Designing a minibinder against a putative pre-16S rRNA nuclease

Our target is a putative pre-16S rRNA nuclease from Candidatus Collierbacteria.

Target sequence: MNHKSKIYLSLDPGLSQIGVAISHEGKLTEPLTTLESHDLINQIKVLIKKYHPDVIVIGEPNSGPIKDMALVLHDEIKSVFSREIVLHPEDLSSQEATQKMVEGGMAKQRRQEGNHAAAAALILQDYLDIKS

Starting binder: MSAALRAAMSRAMRSEDPDEGMAEFERAFEEYARRRGSRASSGRRARYLRLARSMIEDPDARRHPERDGLIDLFISLVEHLLSR

Structure prediction before any mutation:
């Protein structure tokens, strides 16, 4: 079986929204969408059914409540997703996306939404680069 | 349905005494779980309580401009855990 056929989704469990990115065959990573915090696991189920990912990559900060949140999210997704789930160290990905958007002069609200999906794409790209 | 639990978490994160805030939240969490008839394991429930404590005790989380979004995310996960 060709391992290049894998579909990857990444989740950045940020503050108010969860960024999502995708990569087909481990190639170019692309921001996909953002998820609202309400009814989160059902929204994730929809993405799983729609895209049939082989791997879900969850950003895991070094410390603090978002790290603990990432661990909880991992457990909950495991209950609805039987394939591979990876917790990937997140360091500056969200900060880099935020900084780039601020430097671009985007609207505050749009910057917040785009930041999470862009951060998810950076996390996924970092994961794929390491696994190469 | 989870408004009371969300309110308890919000109060806990604003409490001047994080230990008291956490104790108040834990009582609300257990009451909510009991009302829902949850079959979640004690280990899974303990992990959610540890997360709640880390949010309640973290000064940066308590004063963060998006604190309410973080609370909403946490409550959404709790609802999934306890509502089956």

All structures and outcomes here are computed rather than measured, with each mutation's effect inferred from a prediction of the interface.

We begin with Leu51→Asn and Ser76→His in the starting binder, our first template, and predicted binding is weaker. Asn51 loses the leucine's contact with target Met69, while His76 lies against target residues 38 to 41 and shifts the backbone hydrogen bonds that serine made. Either mutation could be responsible, and we keep neither.

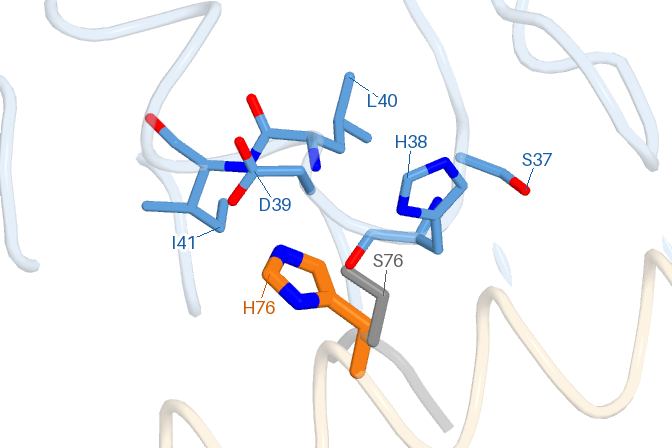
Ser76→His beside target Ser37 to Ile41, with the old side chain gray, the new one orange and the target's residues blue. Here and below, any dashes link polar atoms that lie close in one sampled model; the description keeps to bonds found in a majority of the models.

Next come Ser54→Ala and Gly69→Thr, which the calculation strongly disfavors. The binder can no longer be placed reliably, so we can only reason from the template. Alanine cannot make the serine's hydrogen bond to target Asp68, and threonine adds a branched side chain near target Leu15, Ser16 and Ser37.

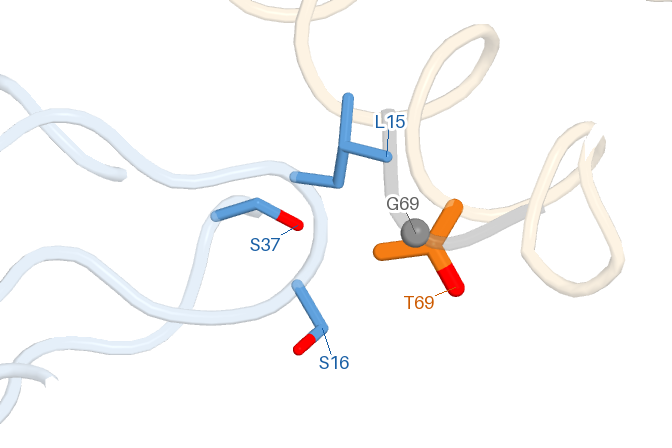
Gly69→Thr with target Leu15, Ser16 and Ser37.

Leu51→Tyr with Ala61→Asn is predicted to destabilize the complex. The tyrosine finds a hydrogen bond to target Asp75 but gives up Asp68 and Met69, and Asn61 meets target Pro65. The new contacts apparently do not repay the lost packing.

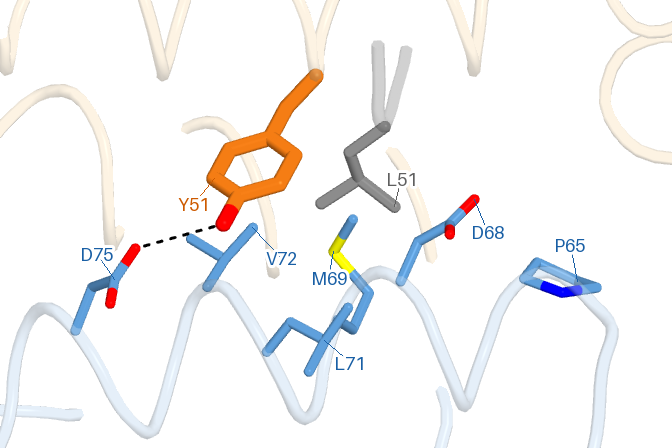
Leu51→Tyr with target Asp68, Met69, Val72 and Asp75.

Now take Glu16→Pro, Ala61→Leu and Leu73→Met together. Predicted binding is stronger, and this variant becomes the template. Met73 keeps the leucine's target partners, Ile18, Ser37, Leu40 and Met69, and its longer, flexible chain also reaches Ser16 and Gln17. Leu61 rests on target Pro65, which alanine only grazed, while Pro16 makes no lasting contact. Fuller packing is a plausible explanation, though we cannot divide the credit.

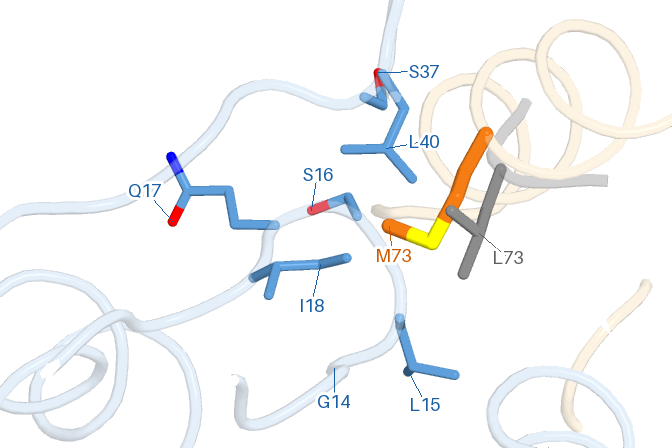
Leu73→Met with target Ser16, Gln17, Ile18, Ser37 and Leu40.

The calculation favors Ala33→Gly with Leu81→Ala, so we carry both forward. Binder position 33 has no steady hold on the target, and position 81 only skims target Glu76, before and after. A salt bridge appears between binder Arg50 and target Asp68, but the mutated residues' own contacts do not explain the gain.

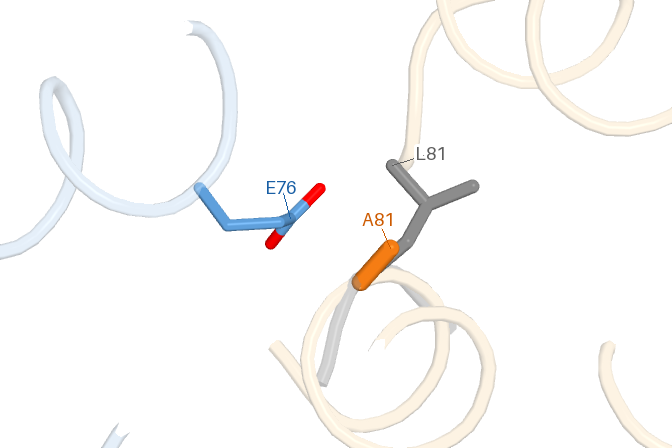
Leu81→Ala with target Glu76.

With Leu77→Val, His80→Gln and Ala81→Leu, predicted binding is much weaker. The shorter Val77 touches target Val72 but no longer Leu40 or Ile41, and Gln80 hydrogen bonds to target Ser79 instead of Glu76. Leu81 remains marginal. Lost hydrophobic contact and the redirected bond may both contribute.

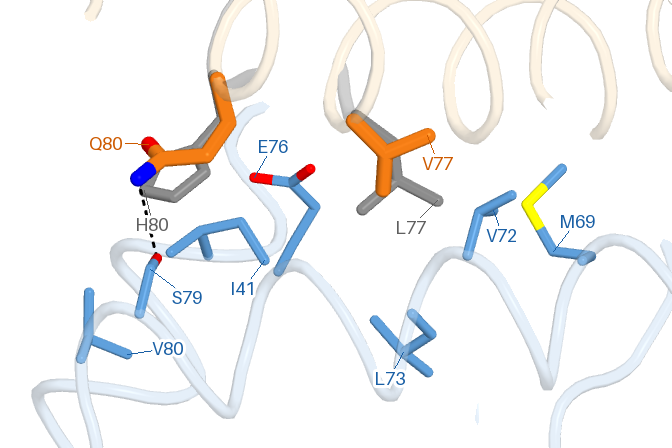
Leu77→Val and His80→Gln with target Ile41, Val72, Glu76 and Ser79.

What about His80→Ile alone? It is disfavored by the calculation. Isoleucine stays against target Ile41 but cannot hydrogen bond to Glu76, which suggests that the histidine's polar ring matters.

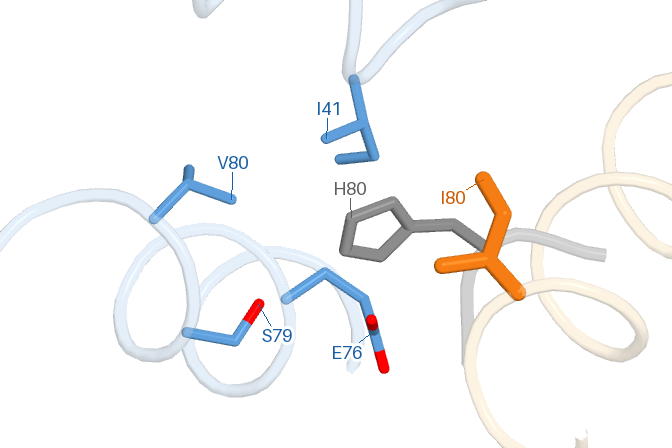
His80→Ile with target Ile41, Glu76, Ser79 and Val80.

His80→Leu is predicted to destabilize the complex too. Again the contact with target Ile41 survives and the bond to Glu76 goes, and here binder Ser76 also loses its bonds to the target backbone. A new salt bridge from binder Arg84 to target Glu76 does not appear to compensate.

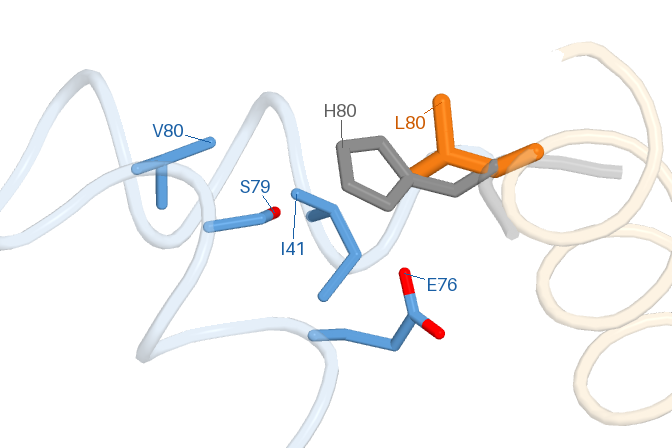
His80→Leu with target Ile41, Glu76, Ser79 and Val80.

Turning to Leu51→Lys, we find far weaker predicted binding. Leucine lies across target Pro65, Asp68, Met69 and Val72, whereas lysine retains only Val72, and binder Arg50 loses its salt bridge. This largely nonpolar patch probably accommodates a charge poorly, despite the acidic residues nearby.

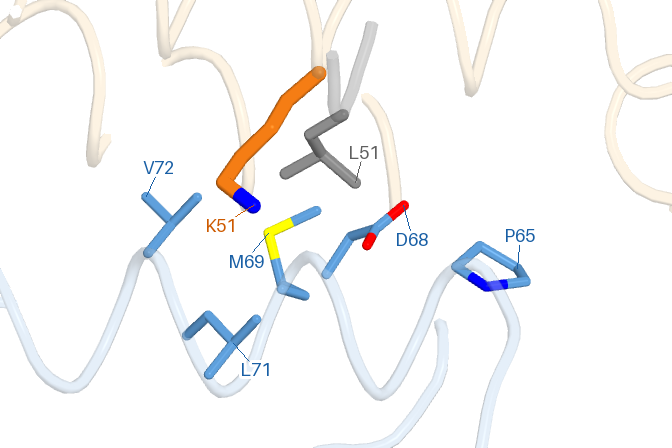
Leu51→Lys with target Pro65, Asp68, Met69 and Val72.

Tyr48→His is predicted to stabilize the complex, and it joins the template. Both rings touch target Val72 and hydrogen bond to Glu76. The differences lie elsewhere, as binder Arg44, Asp58 and Leu77 gain contacts with target Asp75, Pro65 and Val72, respectively. Perhaps the smaller ring lets the surfaces settle closer together.

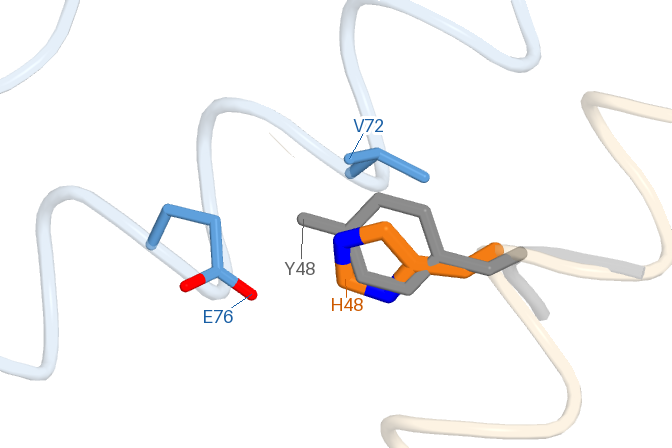
Tyr48→His with target Val72 and Glu76.

Combining Gly69→Tyr and Met73→His gives weaker predicted binding. Tyr69 reaches target Ser16, but His73 holds only target Ile18 and Ser37, and the backbone hydrogen bond to Ser37 disappears. A rigid polar ring seems a poor substitute for methionine here.

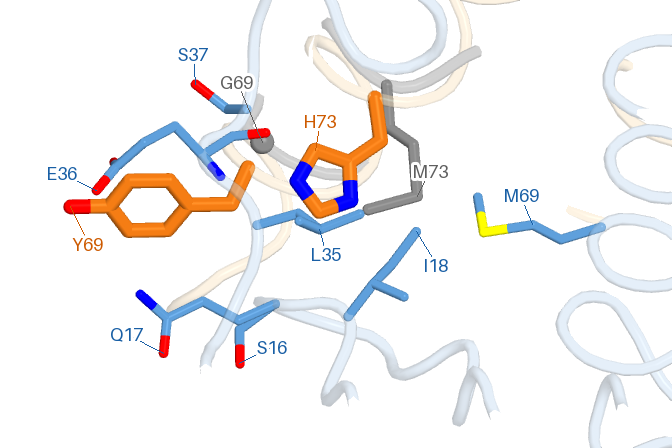
Met73→His and Gly69→Tyr with target Ser16, Ile18, Ser37 and Met69.

The variant with His48→Arg, Asp58→Trp and His64→Phe is heavily disfavored by the calculation. Arg48 forms a salt bridge with target Glu76, and the new aromatic residues still meet target Pro65 and Leu15. Elsewhere, binder Glu66 and Ala81 lose hydrogen bonds and Leu61 leaves target Leu15. Those losses may matter, but the contacts do not readily explain so large a drop.

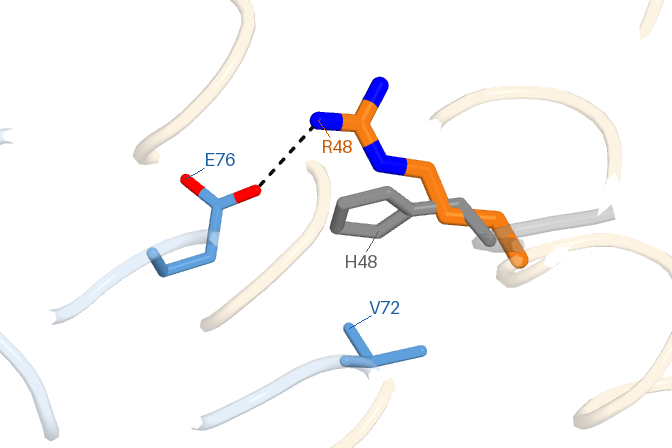
His48→Arg with target Val72 and Glu76.

Leu51→Tyr, Met55→Phe and His64→Leu together weaken predicted binding. This time tyrosine preserves the leucine's partners, and Phe55 leans on target Pro65. However, Leu64 all but lets go of target Leu15, binder Asp58 leaves target Pro65, and binder Glu66 loses its bond to target Ser16. The cost may therefore lie partly in the binder's loops.

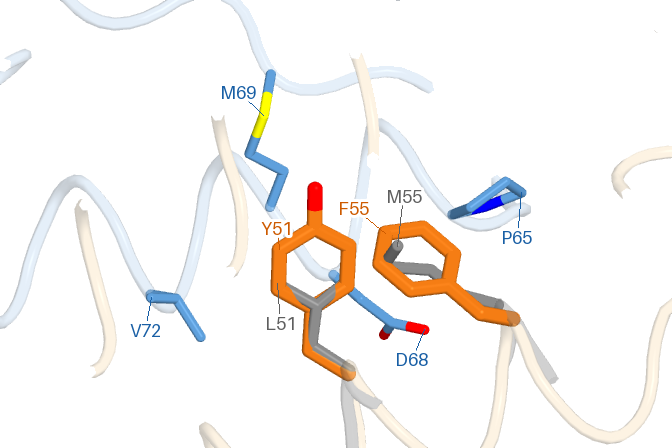
Leu51→Tyr and Met55→Phe with target Pro65, Asp68, Met69 and Val72.

Now consider His48→Gly, Glu66→Ala and Leu77→Ala, which are predicted to destabilize the complex. Shortening these side chains removes their hydrogen bonds to target Glu76 and Ser16, along with packing against Leu40, Ile41 and Val72. Glycine may also loosen its helix.

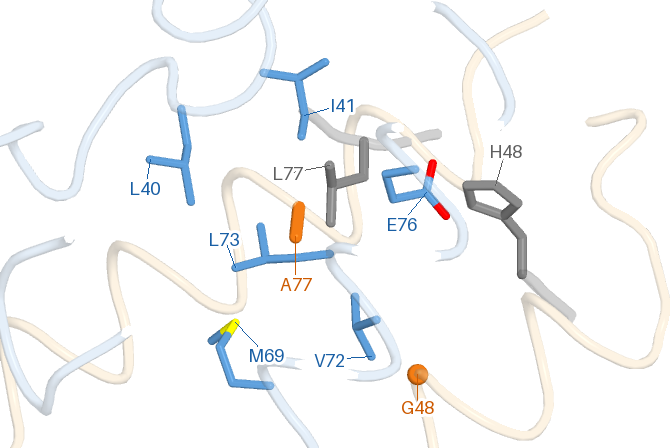
Leu77→Ala and His48→Gly with target Leu40, Ile41, Val72 and Glu76.

His48→Ala by itself leaves predicted binding about the same, so the template keeps histidine. Alanine hardly reaches target Val72 and makes no bond to Glu76. That bond thus looks dispensable, and the earlier gain may have come mainly from removing tyrosine.

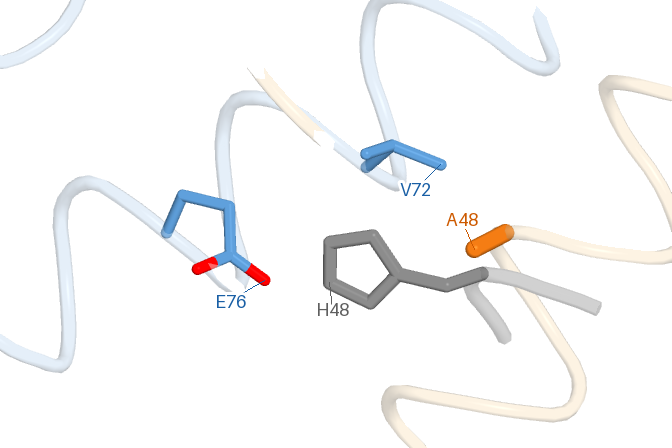
His48→Ala with target Val72 and Glu76.

The calculation is essentially indifferent to Leu77→Met, and leucine stays. Methionine trades target Ile41 for Met69 and Leu73 on the same surface, while retaining Leu40, Val72 and Glu76. Either hydrophobic chain seems able to fill this space.

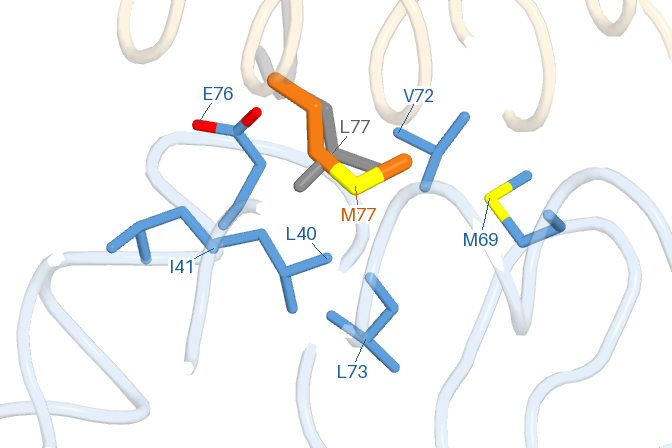
Leu77→Met with target Leu40, Ile41, Met69, Val72 and Leu73.

Gly69→Tyr on its own makes little difference to predicted binding and is not kept. The ring gains contact with target Ser16 and Ser37, while binder Glu66 slips off target Leu15. Since tyrosine is tolerated, Met73→His is the likely cause of the loss when the two are paired.

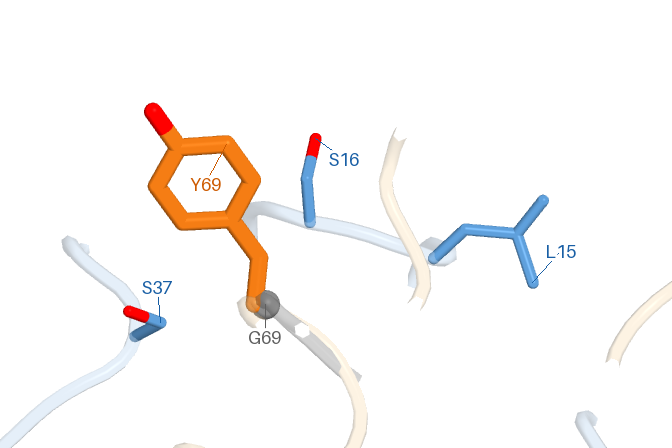
Gly69→Tyr with target Leu15, Ser16 and Ser37.

Met73→Phe with Leu77→Lys is predicted to destabilize the complex severely. No trustworthy arrangement emerges, so we have no new contacts to inspect. Both original residues cover target Leu40, and placing a bulky ring and a charge over that hydrophobic area plausibly disrupts the fit.

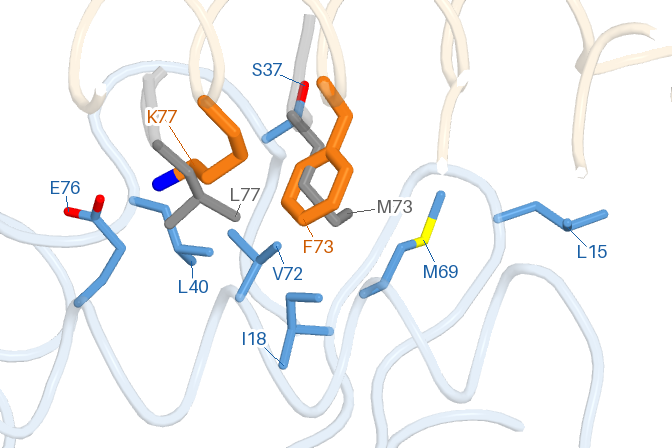
Met73→Phe and Leu77→Lys with target Ile18, Leu40, Met69 and Val72.

With Arg50→Lys, predicted binding is practically unchanged, and the template stands. Lysine forms a salt bridge with target Asp68, which arginine only brushes in this template. The attraction may be offset by the cost of drawing charged groups out of water.

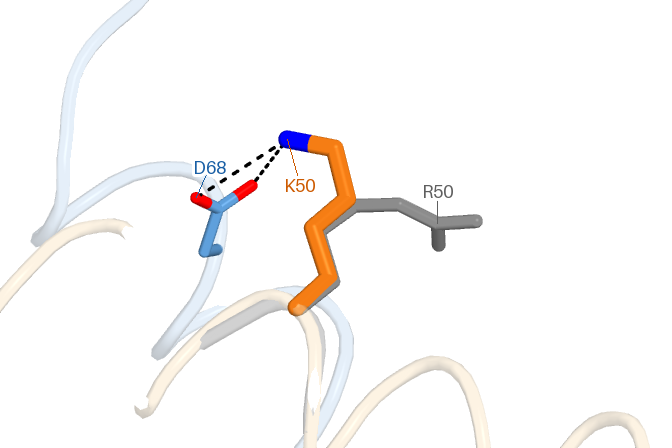
Arg50→Lys with target Asp68.

Our best design, then, carries Glu16→Pro, Ala33→Gly, Tyr48→His, Ala61→Leu, Leu73→Met and Leu81→Ala, and its predicted binding is far stronger than that of the starting binder.

Final binder: MSAALRAAMSRAMRSPDPDEGMAEFERAFEEYGRRRGSRASSGRRARHLRLARSMIEDPDLRRHPERDGLIDMFISLVEHALSR

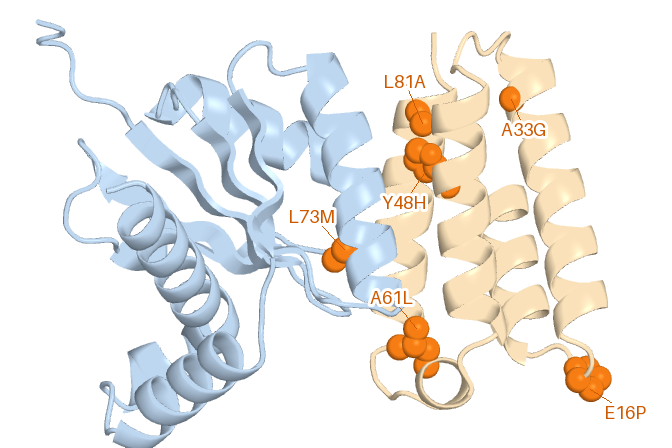
The final complex, with the target pale blue, the binder pale orange and the side chains that differ from the start as orange spheres.

So what does this target want? The predictions favor a hydrophobic center built from nonaromatic binder side chains: leucine at 51 against target Met69 and Val72, methionine at 73 reaching target Ile18, Ser37 and Leu40, and leucine or methionine at 77 over target Leu40 and Val72. Leucine at 61, introduced alongside Met73, extends that surface to target Leu15 and Pro65.

Around this center, they favor histidine at binder position 80, which both touches target Ile41 and hydrogen bonds to Glu76. The best model also retains hydrogen bonds from binder Ser54, Glu66 and Ser76, and salt bridges from binder Arg44 and Arg47 to target Glu76 and Asp75, although none of these is tested alone. Binder position 48 does better with histidine than tyrosine and accepts alanine, while 50 tolerates lysine and 69 tyrosine.

The predictions argue against lysine at binder position 51 and purely aliphatic residues at 80. Less certainly, because the mutations come in groups, they discourage asparagine or tyrosine at 51, rings at 73, and short or charged side chains at 77.